Designing a nanobody against a phage tail fiber protein

This site on a tail fiber protein from an Enterobacteriaceae phage posed a mixed chemical problem. Its loops and short helical stretch placed aromatic rings close to acidic side chains. A binder had to cover the oily surfaces without stranding polar groups away from water or a partner.

Target sequence: MLTLKNITRYIPEFPADFPDVVWLQTEDGLDWYYHRARFADDTVKICYDKTGLIRSFSTDVQHLSPEGFSVTEVSPASIPEGMKDPAGWCWDGKKIKPVTTVVTTRTRAELLADLARLQAEIESLKD

Starting nanobody sequence: QVQLVESGGGLVQAGGSLRLSCAASGYIDDDYIMGWFRQAPGKEREGVAAMFLLGGTTLYADSVKGRFTISRDKGKNTVYLQMDSLKPEDTATYYCAAGEGGYVKPSSVQWGQGTQVTVSS

The two are predicted to dock like this:
């Protein structure tokens, strides 16, 4: 399984004189156009952001727009039956999973306070 | 040490065709990117076409897309540039270059001496 991570723009030292080409590198200094040839023909390539949210996928890596994302490959059997488009799906490093809707912007203290309020509210209803 | 020799340049009328060759004197494996660059008098050198030898990915300047084709003869260590529908704006010295692929900072880049292409109106 090949993964090319955190793809960003760069200006190559060679070939340097292609101003119309948007040159892309991985976070560890690998050229995207060279290394995308390493993906197997028979895998599905998935493009995901830093939170793991899947942004696109294709059997043909040339159909992906990888800038700002990471790309990995999975067997076609790993694609969930309900995944017709990338919306609502994430990559956890091993499997494609539905995005959870649990919002955790509150601190532990705020959550404990909410629990205490709910408990008190329930007690007030016992009579 | 890889040495590159370009050939195939010349004078041609607009609308015509030329085929440039870039012969390598050393072994060129899949670790190389090979490309064609050009420089007209008074202008900066610009990239024309490049090929990543691993996988055969090609890139073209927008100004030559659909008119120029880069190709490789694996058996002869030779890269070609087929130039069709030539325009006076394509007049330049054309250089072949080769460098290590797959890294943002290749350890070496080799350049040929150049071949002249002149397109008359």
């Amino acid at each position: 399984m090949l993964t090319l991570k955190n793809i960003t723009r760069y200006i190559p030292e060679f070939p340097a004189d292609f101003p119309d080409v948007v040159w892309l590198q991985t976070e560890d200094g690998l050229d995207w156009y060279y290394h995308r040839a390493r993906f197997a023909d028979d895998t599905v390539k998935i493009c995901y952001d830093k939170t793991g949210l899947i942004r696109s996928f294709s059997t043909d890596v040339q159909h992906l727009s990888p800038e700002g994302f990471s790309v990995t490959e999975v067997s076609p059997a790993s694609i969930p039956e309900g995944m017709k488009d990338p919306a609502g799906w994430c990559w956890d490093g091993k499997k494609i999973k539905p995005v959870t809707t649990v919002v955790t912007t509150r601190t532990r203290a705020e959550l404990l306070a909410d629990l205490a309020r709910l408990q008190a509210e329930i007690e007030s209803l016992k009579d | 040490q890889v040495q590159l020799v370009e050939s195939g340049g010349g004078l041609v009328q607009a609308g015509g065709s030329l085929r440039l060759s870039c012969a390598a004197s050393g072994y060129i494996d899949d670790d190389y990117i090979m490309g064609w660059f050009r420089q007209a008098p008074g202008k900066e050198r610009e990239g024309v076409a490049a090929m990543f030898l691993l996988g055969g990915t090609t890139l073209y300047a927008d100004s030559v897309k659909g008119r120029f084709t880069i190709s490789r003869d694996k058996g002869k260590n030779t890269v070609y540039l087929q130039m069709d529908s030539l325009k006076p704006e394509d007049t330049a010295t054309y250089y072949c270059a080769a460098g290590e692929g797959g890294y943002v900072k290749p350890s070496s880049v080799q350049w040929g001496q150049g071949t002249q292409v002149t397109v008359s109106s």

Numbering is sequential along each chain, without an antibody numbering scheme. All structures and binding effects described here were computed, and only experiments could confirm them.

In the starting model, the nanobody used its framework and its three binding loops, CDR1 to CDR3. Binder I33 and F37 lay against target F14 and P15, while CDR2 covered target F18, W23, Y33 and Y34. This was the initial reference, meaning the best design so far, on which new mutations were made.

The first design changed D to Y at position 30, A to R at position 50 and G to Y at position 101. It was predicted to impair binding. Binder D30 had made a backbone hydrogen bond to target Y34, which binder G101 also grazed, and binder A50 had rested against target F18. The variant could not be placed reliably, but a long, charged arginine may have suited that aromatic neighborhood poorly.

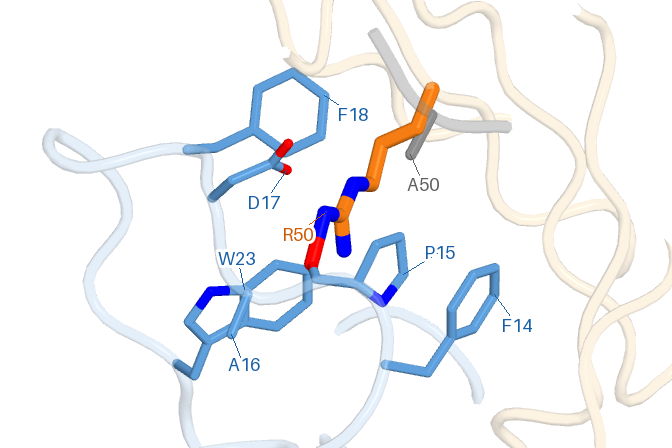
A to R at position 50 near target F14, P15, F18 and W23, with the old side chain gray, the new one orange and target residues blue. Dashes in these pictures mark polar contacts in a single prediction; the discussion ignores those that don't recur across predictions.

The next design changed F to Y at position 52 in CDR2 and Y to R at position 103 in CDR3. The predicted effect was positive. Binder Y52 kept its ring against target Y33 and Y34, though it left W23. Position 103 had only brushed target G29, whereas the arginine hydrogen-bonded to the backbone of target D28. Its reach and positive charge plausibly suited this acidic loop, although neither mutation was tested alone. This became the reference.

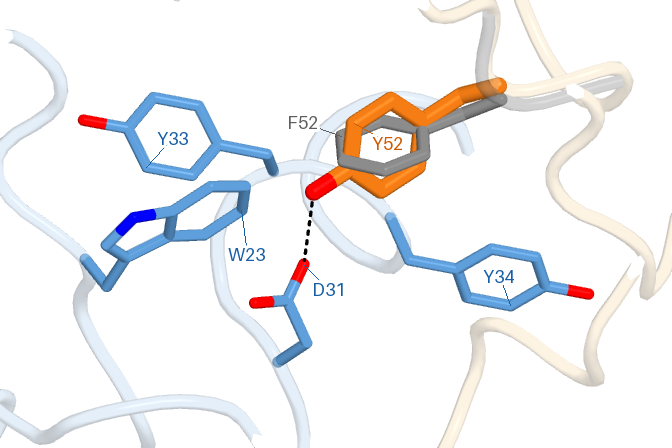
F to Y at position 52, with target W23, D31, Y33 and Y34.

Changing A to N at position 98, G to L at position 99 and K to A at position 105, all in CDR3, had a negative predicted effect. Binder L99 made fuller contact with target F14, but N98 had no lasting partner and A105 gave up the lysine's contact with target E13. Binder I33 also lost target F14 and P15, and binder F37 lost F18. A new salt bridge from binder K65 to target D20 apparently did not compensate.

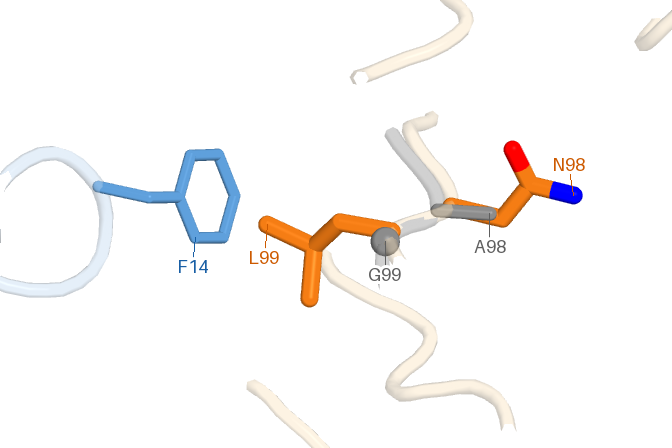
G to L at position 99 and A to N at position 98, beside target F14.

A to L at position 50, together with R to K at position 103, left predicted binding about the same. The leucine reached target P15 as well as F18, while the lysine kept the positive charge but lost the hydrogen bond to target D28. Binder I33 and L59 also shed contacts. Gains and losses may have cancelled, and the reference stayed unchanged.

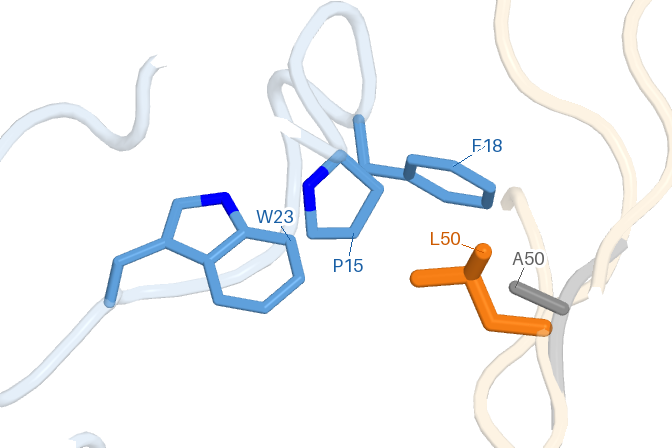
A to L at position 50, with target P15, F18 and W23.

Another design changed D to G at position 31 and G to L at position 102, and was predicted to impair binding. Binder D31 in CDR1 had hydrogen-bonded to target Y34. The backbone of binder G102 had bonded to target H35 and to the target's own D31. With no dependable model of the new complex, the fate of these bonds was unknown.

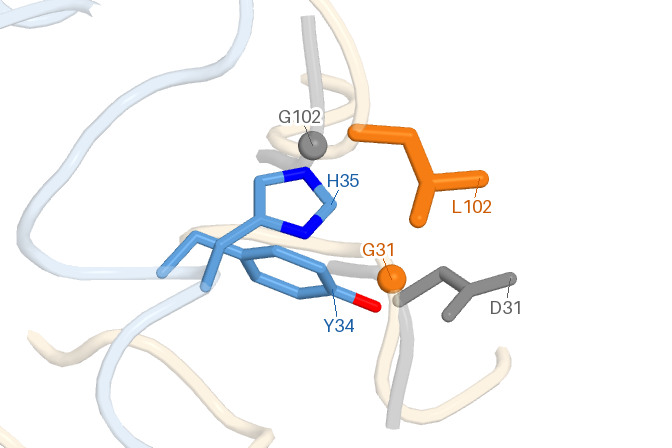
G to L at position 102 and D to G at position 31, near target Y34 and H35.

For G to P at position 55, T to N at position 57 and V to I at position 104, the predicted effect was negative. The two CDR2 residues had lain at the rim, skimming target A37 and R36. Binder V104 had nestled among target Y10, Q25 and G29, with a backbone hydrogen bond to G29. The variant's placement was uncertain; isoleucine may have crowded that niche, or proline may have distorted CDR2.

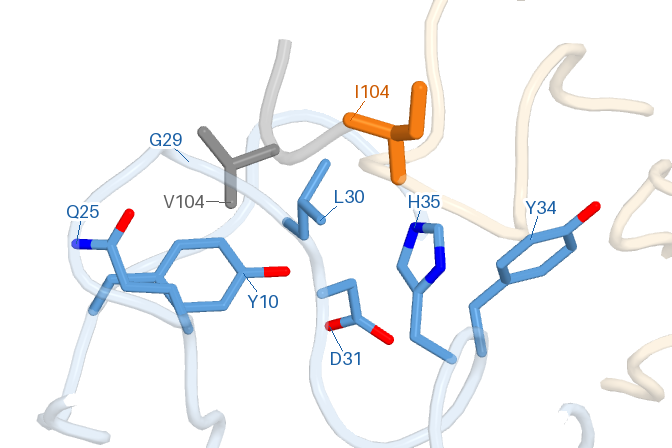
V to I at position 104, laid onto the earlier design's pose, with target Y10, Q25, G29 and D31.

The following design combined A to P at position 50, L to F at position 54 and P to R at position 106. It was predicted to improve binding. Binder P50 touched target P15 and F18, and the broad ring of F54 extended the contact with target Y34 and A37 to R38. The proline at 106 had scarcely met the target. Arginine there lay against target F14, hydrogen-bonded to its backbone and formed a salt bridge with target D31. Any of these could have contributed, and all three mutations entered the reference.

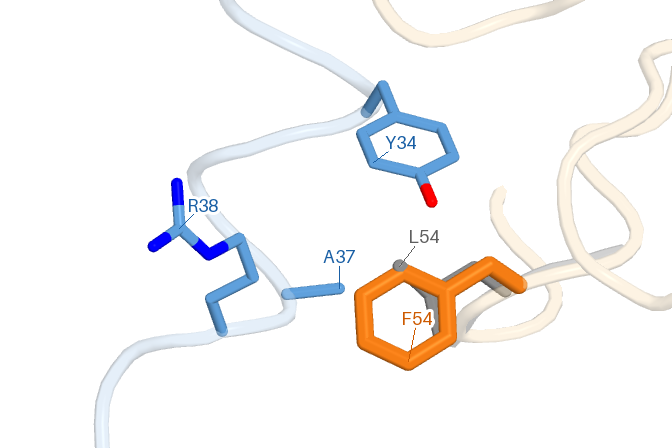
L to F at position 54, with target Y34, A37 and R38.

I to A at position 33, paired with F to L at position 54, was predicted to impair binding severely. Binder I33 had covered target F14 and P15, and F54 had spanned target Y34, A37 and R38. No trustworthy complex emerged. Leucine at 54 had been workable in earlier references, which suggested that trimming I33, or shrinking both side chains at once, removed needed hydrophobic surface.

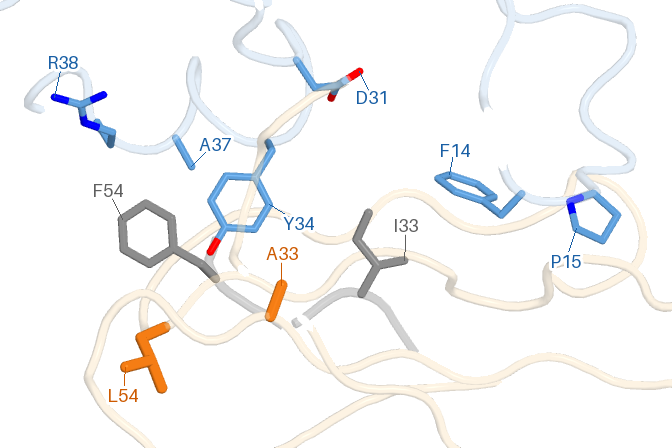
F to L at position 54 and I to A at position 33, with target F14, P15, Y34, A37 and R38.

A design with D to L at position 31, F to L at position 54 and G to P at position 102 had a strongly negative predicted effect. It removed the binder aspartate that bonded to target Y34 and the ring that reached target R38, and its binding mode was unresolved. Proline lacks a backbone amide hydrogen and restricts the chain, so it may also have disrupted the bonds from position 102 to target D31 and H35.

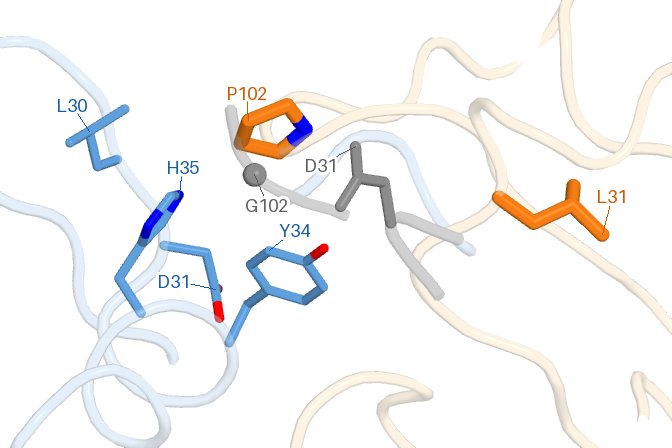
G to P at position 102 and D to L at position 31, near target L30, D31, Y34 and H35.

Next came D to S at position 31, P to L at position 50 and G to Y at position 102. Together they were predicted to improve binding. Binder S31 gave up the hydrogen bond to target Y34, so that bond appeared dispensable. Binder L50 added target W23 to its contacts with P15 and F18. Binder Y102 kept the glycine's backbone bonds while laying a ring against target L30, Y34 and H35. Wider coverage of both patches was a likely explanation, and the three mutations were carried forward as the new reference.

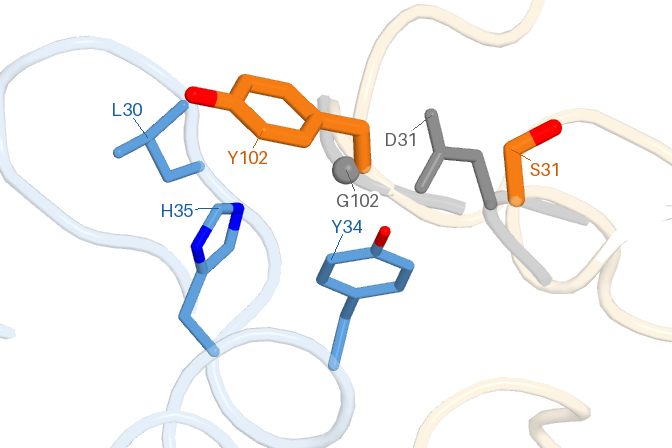
G to Y at position 102 and D to S at position 31, with target L30, Y34 and H35.

The predicted effect of F to T at position 54, G to Y at position 101 and R to G at position 103 was strongly negative. Binder Y101 gained hydrogen bonds to target D31 and H35. However, T54 retained only target Y34, G103 lost the arginine's hold on target D28 and L30, and binder Y102 slipped off L30. The new contacts seemingly could not replace the established ones.

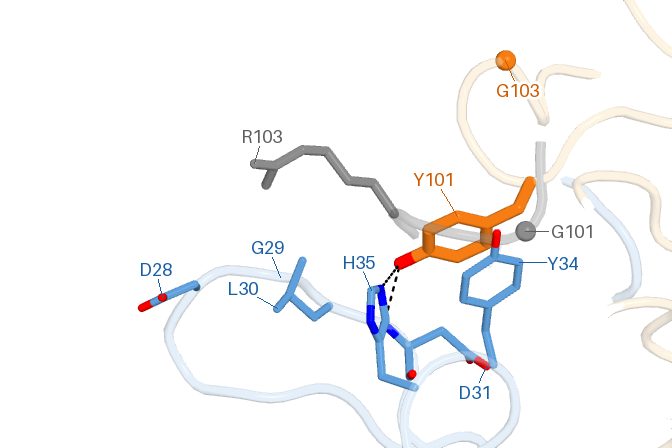
G to Y at position 101 and R to G at position 103, with target D28, L30, D31, Y34 and H35.

Changing Y to R at position 52, G to F at position 99 and V to W at position 104 was predicted to impair binding greatly. Binder Y52 had hydrogen-bonded to target D31 and lain against Y33 and Y34, while binder G99 sat just within reach of target F14. The complex could not be modelled with confidence. Losing the tyrosine ring could have mattered, as could forcing tryptophan into the valine's niche by target Y10.

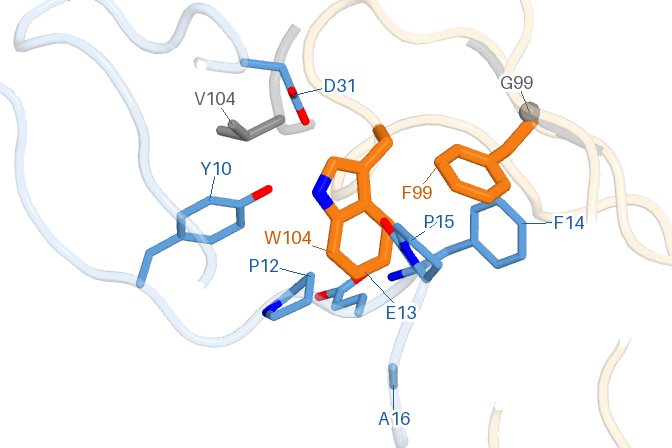
V to W at position 104 and G to F at position 99, laid onto the earlier design's pose, near target Y10, F14, P15 and D31.

Y to K at position 52 and Y to P at position 102 together had a large negative predicted effect. Both binder tyrosines had contacted target Y34 and bonded to target D31. No reliable arrangement was found for the variant, but a flexible lysine and a compact proline were probably poor substitutes for these flat rings.

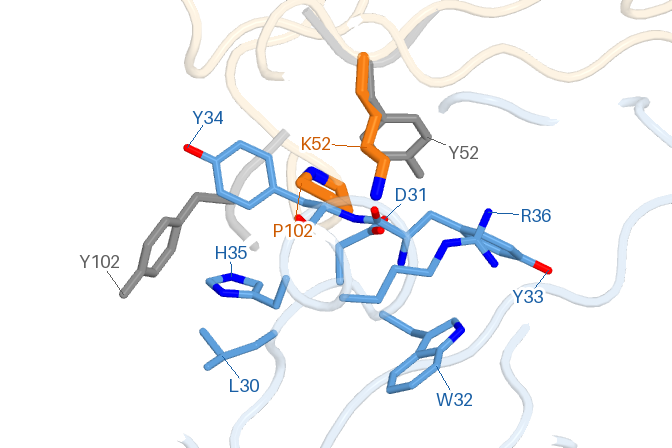
Y to P at position 102 and Y to K at position 52, laid onto the earlier design's pose, with target L30, D31, Y33, Y34 and H35.

Another design carried F to S at position 54, A to K at position 98 and R to Q at position 103. It was predicted to impair binding sharply. Binder S54 kept target Y34 but lost A37 and R38, and the uncharged Q103 no longer bonded to target D28. Binder K98, like the alanine, made only glancing contact with target F14, so nothing evident offset the losses.

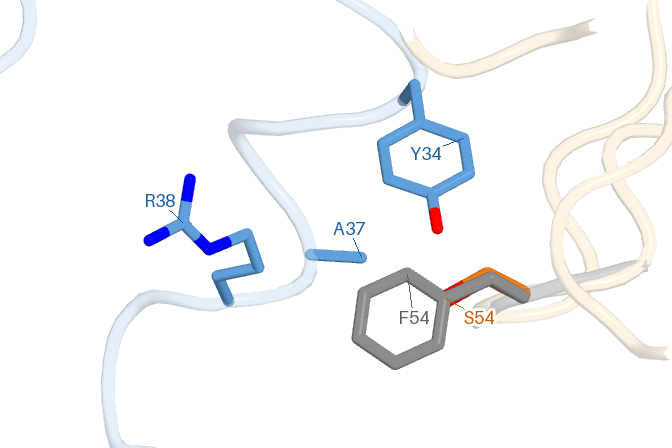
F to S at position 54, with target Y34, A37 and R38.

With G to H at position 101 and R to K at position 106, the predicted effect was negative. Binder R106 had hydrogen-bonded to target Y10 and the F14 backbone and formed a salt bridge with target D31, whereas the lysine merely leaned on target E13. Binder H101 took over the bonds to Y10 and F14, but binder Y102 lost side-chain contact with target L30 and H35. Arginine's branched tip may have served several partners in a way lysine could not.

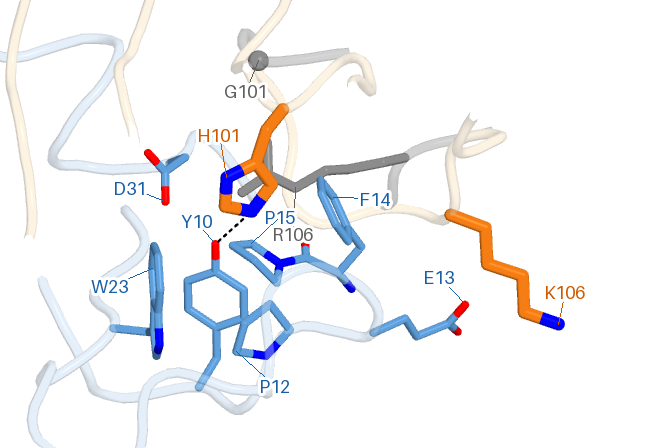
G to H at position 101 and R to K at position 106, with target Y10, E13, F14, P15, W23 and D31.

G to S at position 99 with R to G at position 103 was predicted to impair binding substantially. The serine added contact with target F14, but G103 lost target D28 and L30. Binder Y102 also lost its backbone bond to target D31, and binder V104 left target Q25, suggesting that this stretch of CDR3 had loosened.

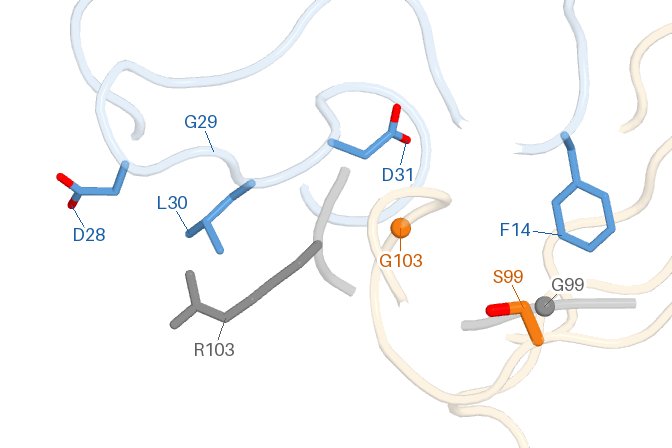
R to G at position 103 and G to S at position 99, with target F14, D28, L30 and D31.

A design confined to CDR2 changed Y to S at position 52, T to I at position 57 and L to Y at position 59. Its predicted effect was strongly negative. Serine removed the ring beside target Y33 and Y34, and tyrosine replaced a leucine seated against target V21 and W23. Binder T57 had been peripheral. The variant's position on the target remained uncertain, so the contacts could not identify the cause.

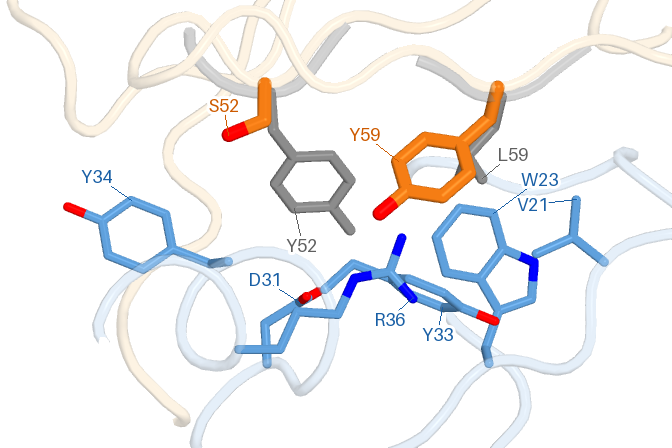
L to Y at position 59 and Y to S at position 52, laid onto the earlier design's pose, with target V21, W23, D31, Y33 and Y34.

The best design overall was the reference that introduced S31, L50 and Y102, and it retained Y52, F54, R103 and R106 from earlier designs. It had a confidently modelled interface and was predicted to bind far better than the starting nanobody.

Final sequence: QVQLVESGGGLVQAGGSLRLSCAASGYIDDSYIMGWFRQAPGKEREGVALMYLFGGTTLYADSVKGRFTISRDKGKNTVYLQMDSLKPEDTATYYCAAGEGYRVKRSSVQWGQGTQVTVSS

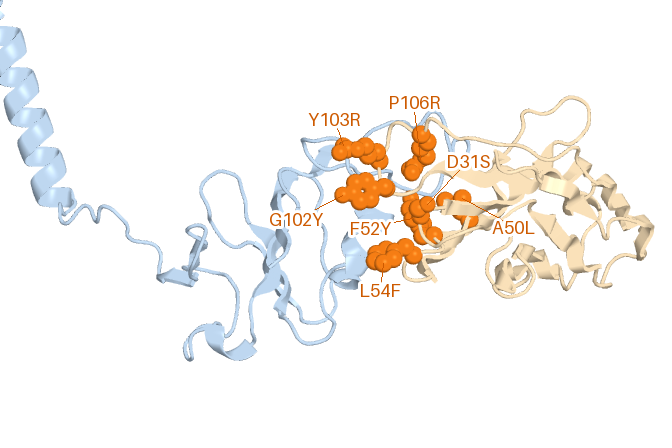
The whole final complex, with the target pale blue, the binder pale orange and side chains that differ from the start as orange spheres.

The predictions favored a binder that covered two aromatic patches. Around target F14, P15, F18 and W23, they favored hydrophobic side chains: binder I33, F37, L50 and L59. Around target Y34 and the helix it belongs to, they favored rings: binder Y52, F54 and Y102. CDR3 supplied much of the polar fit, with R103 reaching the backbone of target D28, R106 pairing with target D31, and the backbones of Y102 and a compact V104 bonding to target D31 and G29.

The predictions disfavored designs with arginine at binder position 50, nonaromatic residues at 52, small polar residues at 54, proline at 102 or larger residues at 104. Designs that replaced either CDR3 arginine were never predicted to improve binding, and those that replaced binder G99 or G101 were predicted to impair it, even when they added contacts. Because mutations always came in groups, these preferences remain inferences about each position.